Nanobody design against a bacterial TfoX/Sxy family protein

The surface that the nanobody covers on its target, a bacterial TfoX/Sxy family protein, is made of several strands, the neighboring loops and the edge of a helix. It presents a mixture of nonpolar, polar and charged groups. All structures here are computed, and every effect on binding is a prediction drawn from them, not a measurement.

Target sequence: MTTSSFVEFILDQLDGLPDVVSKRMFGGHGLYAGGVFIGIFADGLLYLKTDTTTRQPYIEAGMGPFQFQEKTLKNYYQVPVDVLEDTDTLKSWAQQSIKVAQAG

Starting nanobody: EVQLVESGGGVVQPGGSLRLSCAASGFTLGDYSLYWYRQAAGIERELIASIYFEGLTVYVDSVKGRFTISRDNSENTMYLQMNSLRAEDTGLYYCAADLVVYRRGRVEKYEYWGQGTLVTVSS

Here is the predicted structure of the unmutated complex.
Amino acid sequence: MTTSSFVEFILDQLDGLPDVVSKRMFGGHGLYAGGVFIGIFADGLLYLKTDTTTRQPYIEAGMGPFQFQEKTLKNYYQVPVDVLEDTDTLKSWAQQSIKVAQAG
Amino acid sequence: EVQLVESGGGVVQPGGSLRLSCAASGFTLGDYSLYWYRQAAGIERELIASIYFEGLTVYVDSVKGRFTISRDNSENTMYLQMNSLRAEDTGLYYCAADLVVYRRGRVEKYEYWGQGTLVTVSS
């Protein structure tokens, strides 16, 4: 699967959320919705922004935070494949990420 | 009209410091991936530093620890702080800005370059 094919797949899965776009950055893509940055595409994976109140389902699925060159972005957790394939759950998690990004 | 304008180049001695600026007009830097490139005489232009969302930065090994890329969104300007300069840092330094936006069924691409500012490190 090419990077643009995966990005297109996720954009289709999130159809109905406000202003969903992806922007290229640092060899990957940033995911935006409602005018705020909510996630990262890297290496065929999607990471969504979390806080302490939204993170537990990611952890329970065995997912970890995004890592870049020895840095860990603690607020971005990998979305497990079964959620990527479940449109309703993915939208719910993305909507939580929008709220997290809007709250600061 | 869209412009990137570099400034701050000049002649410095080895071990010295210099701060380059890259001022943008016609667009907001904060939406873009931002880069510094340099080109020494007779060799290909090389990417040396980049800055992305959340303040993530990437440096090539030859400048790590000596150069710092930063962005001031209120001034719509990117900077390159160059410390501990060496003769091999001599070259023409370019700033660049890059944005690719993916929407359902559409890709929009924007890429802008400055004209370059010369840095000469000599005793």

Residues are numbered sequentially along each chain, not by an antibody scheme. Every change is made in the binder, whose three variable loops are CDR1, CDR2 and CDR3. Each step is built on and compared with the working design, the best one up to that point.

The first step, V100->E + R104->N in CDR3, leaves predicted binding about the same. The pair adds a negative charge and removes a positive one. Neither the starting design nor the variant can be placed reliably on the target, so there are no contacts to interpret, and the start remains the working design.

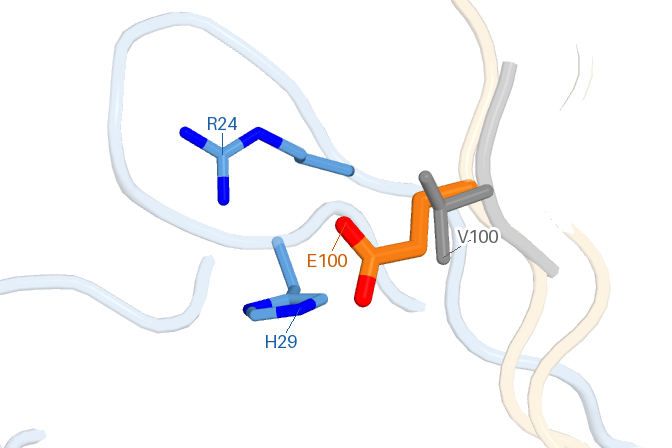
Binder change V100->E near target R24 and H29, with the old side chain in gray, the new one in orange and target residues in blue. The close-ups each come from a single predicted structure, whose polar contacts are dashed; a bond that most other predictions lack is treated as absent in the text.

With L99->E + R104->K, also in CDR3, performance in silico is again level. A leucine becomes acidic while position 104 keeps its positive charge. The binder's placement stays uncertain, and neither change is kept.

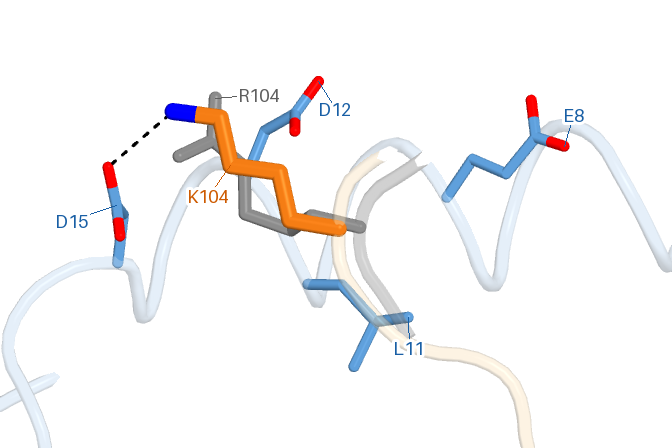
Binder change R104->K, with target E8, L11, D12 and D15.

V100->L underperforms in silico and is dropped. Leucine lengthens this nonpolar CDR3 side chain by one carbon, but with no dependable pose for either design, contacts cannot explain the loss.

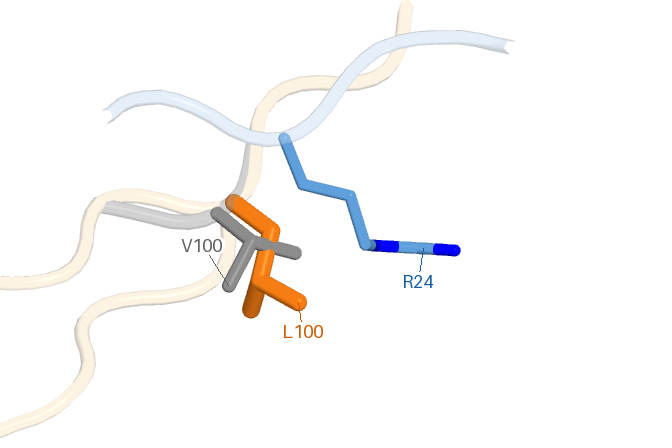
Binder change V100->L beside target R24.

Y102->T makes little difference to predicted binding. It trades a large aromatic ring in CDR3 for a small polar side chain, and the binder still has no settled position. Y102 stays.

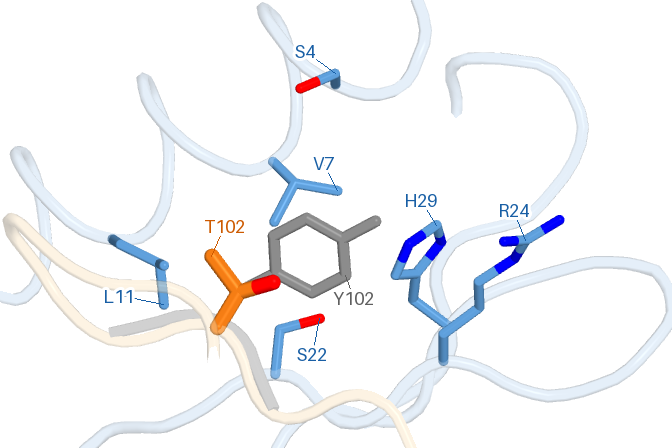
Binder change Y102->T, with target S4, V7, L11, S22, R24 and H29.

The modelled interface improves with Y52->F in CDR2. The binder now adopts a well-defined pose, in which F52 lies against target loop residues F26 and F68. Only a hydroxyl group is removed, which suggests that this aromatic patch prefers a wholly nonpolar ring to one whose polar tip needs a partner. F52 enters the working design.

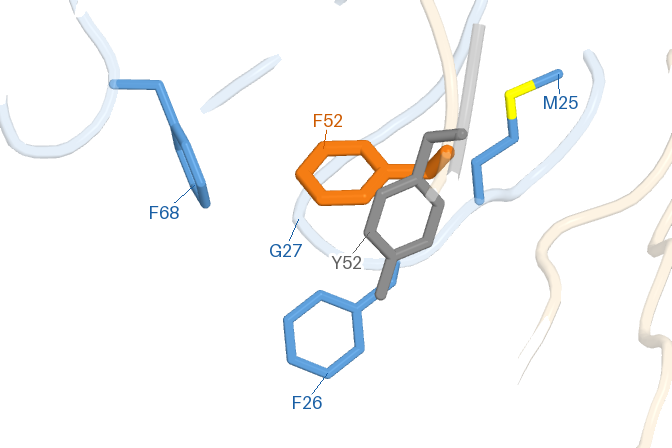
Binder change Y52->F among target M25, F26, G27 and F68.

Predicted binding is weaker after L56->K in CDR2. The leucine rests against target F68, K71 and L73, whereas the lysine meets target F26 in a shifted pose. Binder E54 gains contact with target M25 and a hydrogen bond to the F26 backbone, and binder Y102 reaches target S4. In exchange, binder S33 loses its hold on M25 and the F26 backbone, and binder Y35 leaves F26. A charge probably fits poorly in the leucine's largely nonpolar site, and L56 is retained.

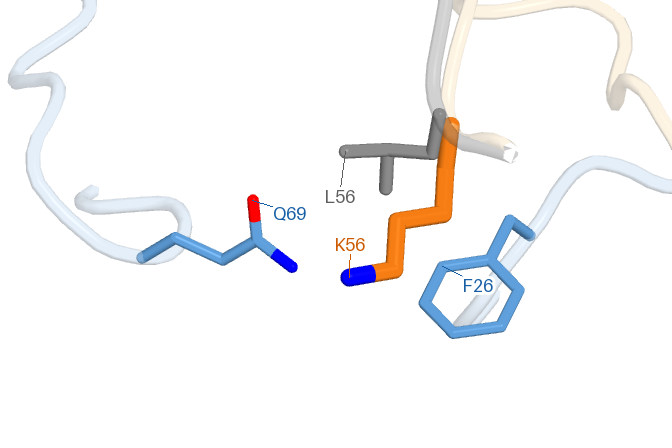
Binder change L56->K near target F26 and Q69, with the old binder laid onto the new pose.

Y35->L + D98->Y, in CDR1 and CDR3 respectively, makes predicted binding far stronger. L35 keeps the contact that the tyrosine makes with target F26. D98 only grazes target R24, but Y98 lies against M25 and F26. Elsewhere, binder framework residue L47 meets F26, and binder F52 moves from F26 onto target G27 and G28. Binder V58 also leaves F26, and binder F53 leaves target F66. Better nonpolar cover for M25 and F26 is a plausible cause, although the effects of the two changes cannot be separated. Both are carried forward.

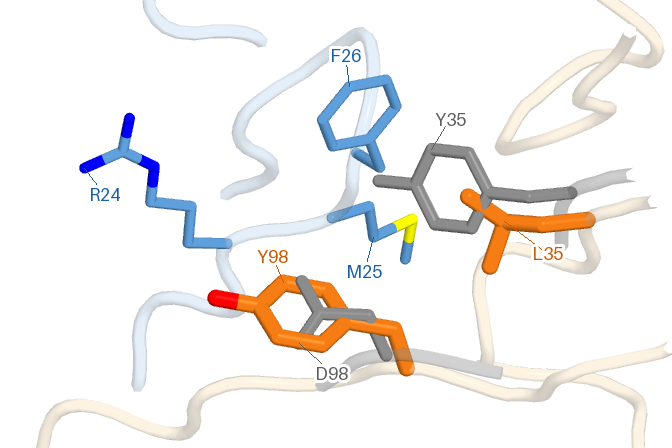
Binder changes Y35->L + D98->Y, with target R24, M25 and F26.

The modelled interface deteriorates sharply with F52->H. In the working design, this CDR2 ring covers target M25, G27, G28 and F68, while the histidine variant has no reliable placement. Glycines leave their backbone open to a flat ring, and histidine may be too small and polar to serve. As with the original tyrosine, a more polar ring does less well here, so F52 stays.

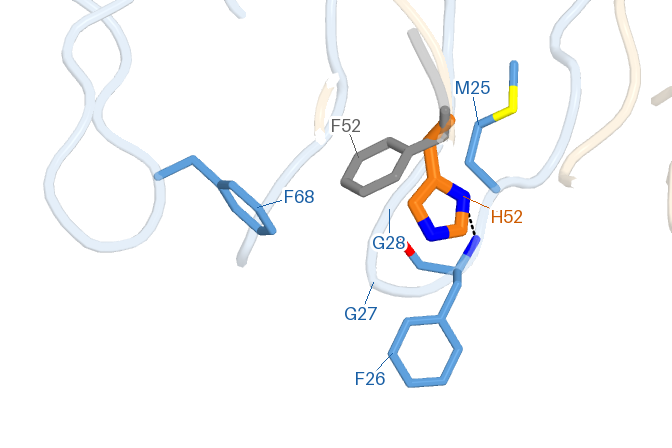
Binder change F52->H among target M25, F26, G27, G28 and F68.

S50->M + Y98->F underperforms in silico. In CDR2, the methionine reaches target F26 and G27, where serine only brushes F26. In CDR3, F98 keeps the tyrosine's contact with F26 but not with target M25. The cost could come from that loss or from added bulk at position 50, and this step does not distinguish them. Both changes are discarded.

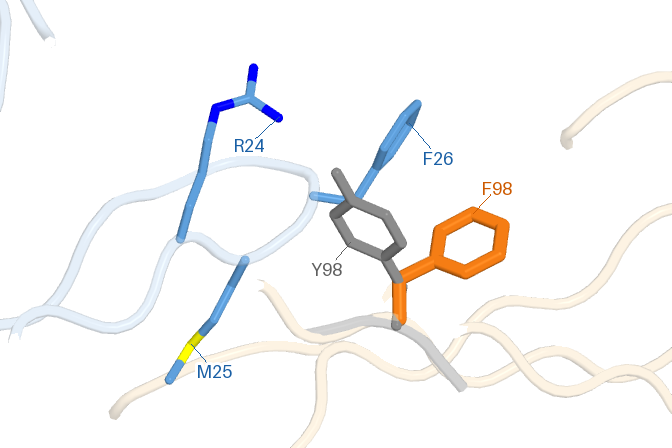
Binder change Y98->F, with target R24, M25 and F26.

L99->E, now on its own, makes predicted binding far weaker. The CDR3 leucine touches target K23 and M25, while glutamate stays against K23 and forms a salt bridge with it but gives up M25. Binder D31 loses its own bridge to K23, so one ion pair merely replaces another. Binder F52 and V58 gain contact with target F26, but binder L35 loses it, and F52 leaves target G28. The leucine's nonpolar packing appears to be worth more than the new bridge, and it is kept.

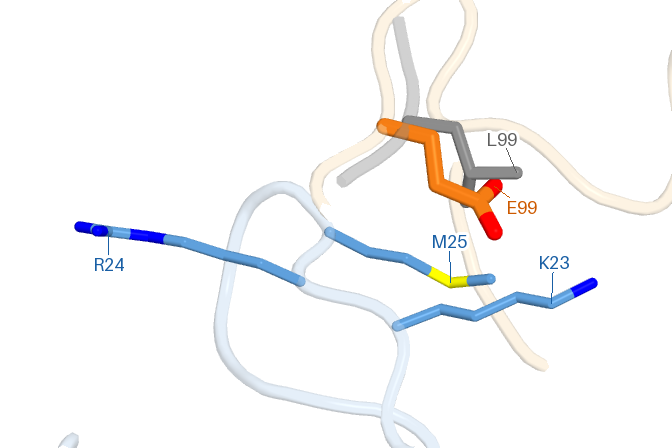
Binder change L99->E beside target K23, R24 and M25.

R104->S in CDR3 underperforms by a wide margin in silico. Arginine lies along target L11 and D15 and forms salt bridges with D12 and D15, whereas serine makes no lasting contact. It presumably lacks both the reach and the charge for this acidic patch, and the change is dropped.

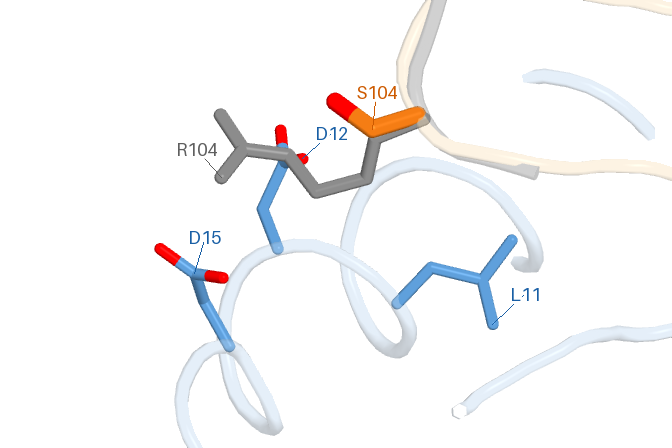
Binder change R104->S, with target L11, D12 and D15.

Predicted binding is much weaker with L56->D. The CDR2 leucine sits against target F68 and L73, and with aspartate in its place the binder no longer has a well-defined pose. Both a positive and a negative side chain now fall short here, which points to a need for nonpolar contact. The working design is unchanged.

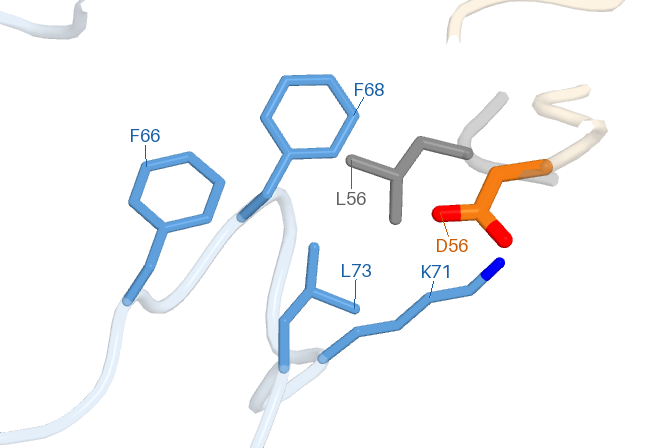
Binder change L56->D near target F66, F68, K71 and L73.

With F53->P in CDR2, the modelled interface deteriorates severely. The phenylalanine occupies a site lined by target M25, G28, H29, G30, F37 and I40, and the proline variant cannot be positioned with confidence. Proline removes the aromatic ring and also restricts the backbone, either of which could account for the loss. F53 remains.

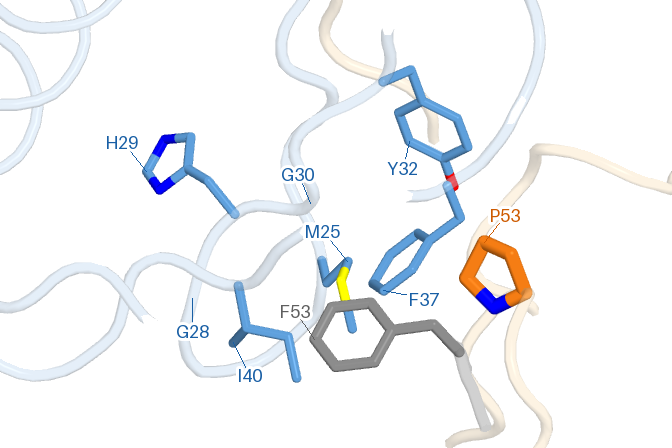
Binder change F53->P among target M25, G28, H29, G30, Y32, F37 and I40.

L99->D underperforms heavily in silico and is not kept. The CDR3 leucine's contacts with target K23 and M25 give way to an uncertain pose. As with glutamate, the nearby lysine does not seem to make an acid a good substitute.

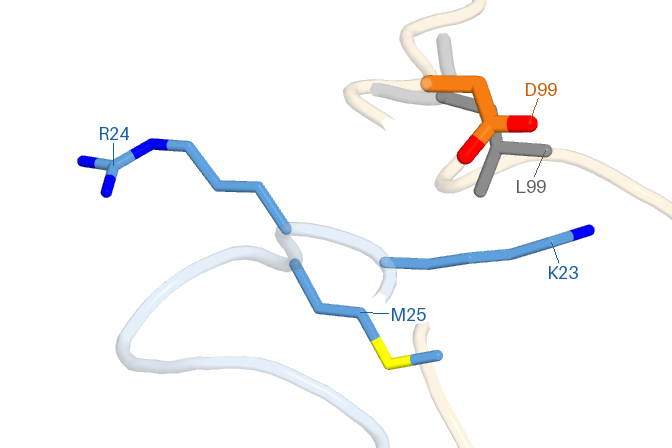
Binder change L99->D, with target K23, R24 and M25.

S50->D in CDR2 gives stronger predicted binding. Serine makes only glancing contact with target F26, while aspartate forms a hydrogen bond to the backbone of target G27. A carboxylate can accept such a bond from a backbone NH, which probably explains why a charged group suits this spot beside otherwise nonpolar contacts. D50 joins the working design.

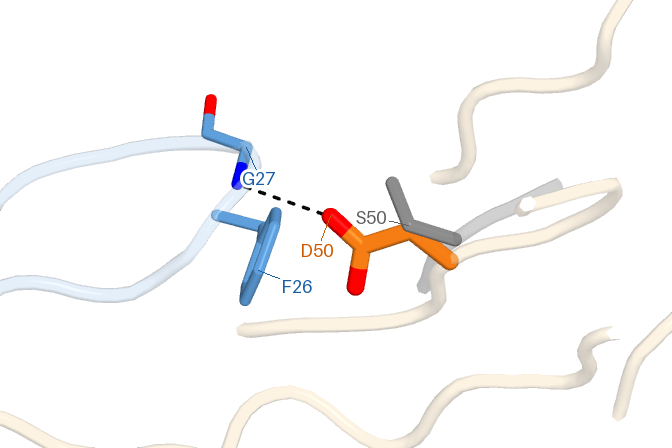
Binder change S50->D beside target F26 and G27.

The modelled interface deteriorates with R104->N. Arginine's salt bridges to target D12 and D15 disappear, and asparagine finds no stable partner. Nearby in CDR3, V101 loses contact with target V21, and R103 loses its salt bridge to target D19. This supports the inference that the acidic patch favors a long, positive side chain. The same change is part of the neutral first step, where there may be no settled interface to disturb. R104 is retained.

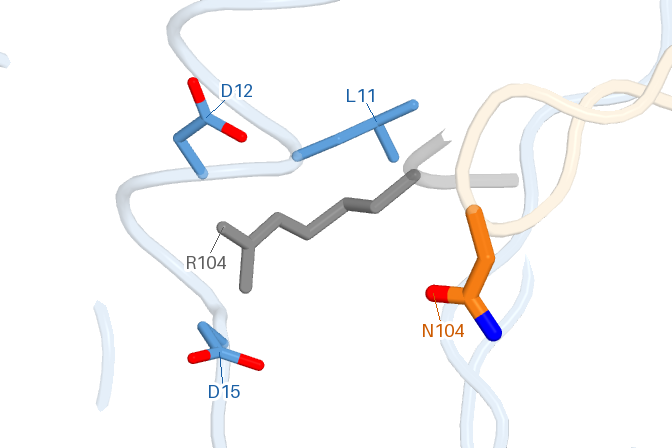
Binder change R104->N, with target L11, D12 and D15.

When L99->D is repeated with D50 present, predicted binding is again far weaker. This time a pose is available: aspartate touches target K23 and forms a salt bridge with it, but lacks the leucine's contact with M25. Binder S33 loses M25 and its hydrogen bond to the target F26 backbone, and binder L35 comes away from F26. New contacts of binder D50 and V58 with F26, and of binder L56 with target K71, evidently do not compensate. L99 stays.

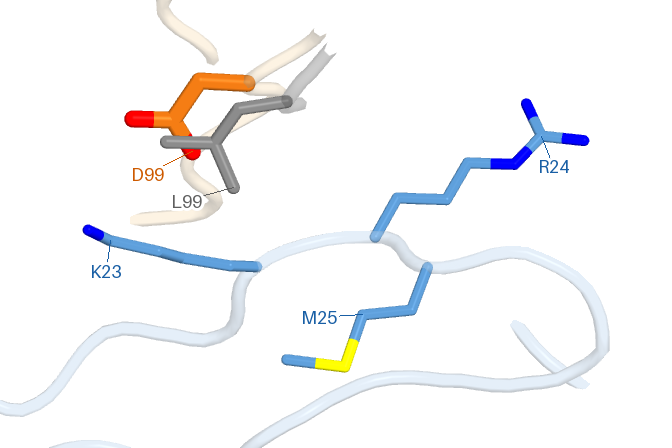
Binder change L99->D beside target K23, R24 and M25.

R103->S in CDR3 outperforms the working design in silico and is kept. Arginine forms a salt bridge with target D19 and lies against V21, while serine only skims target V20 and V21. The contacts do not explain the gain, since the favored residue touches the target less.

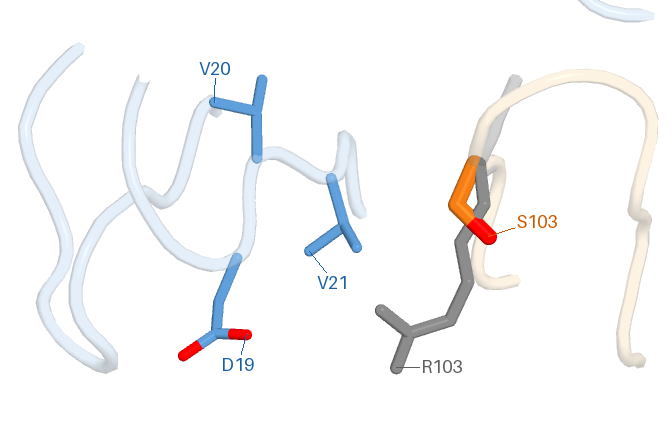
Binder change R103->S near target D19, V20 and V21.

The best design overall carries Y35->L + S50->D + Y52->F + D98->Y + R103->S. Its predicted binding is far stronger than that of the start, and its interface is modelled with confidence.

Final nanobody: EVQLVESGGGVVQPGGSLRLSCAASGFTLGDYSLLWYRQAAGIERELIADIFFEGLTVYVDSVKGRFTISRDNSENTMYLQMNSLRAEDTGLYYCAAYLVVYSRGRVEKYEYWGQGTLVTVSS

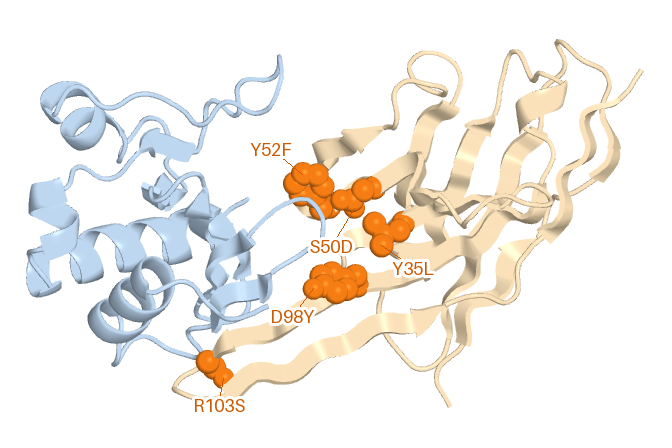
The whole final complex, with the target in pale blue, the binder in pale orange and the side chains that differ from the start as orange spheres.

The predictions favor a binder that surrounds the target loop from M25 to G28 with nonpolar and aromatic side chains. Binder F52 covers M25, the glycines and F68, and does better than tyrosine or histidine, while binder F53 reaches toward target F37 and I40. Binder L35 and Y98, favored as a pair, join L47 around target F26. Leucine suits binder position 56, against target F68 and L73, and position 99, against target K23 and M25.

Polar groups are favored where they have a specific partner: binder D50 at the backbone of target G27, and binder R104 at the acidic patch, where it pairs with target D15 in the final model. That model also shows binder D31 engaging target K23 and Y32, binder S33 bonding to the target F26 backbone, and binder E54 bonding to target Y76, although no step varies these positions. Binder V100 and Y102 add backbone hydrogen bonds to target R24 and S22, respectively.

The predictions disfavor a charge at binder position 56, an acid at 99, a polar ring at 52, proline at 53 and a short neutral residue at 104. They also do not reward every salt bridge: serine is preferred to a bridging arginine at 103, and leucine to a bridging acid at 99.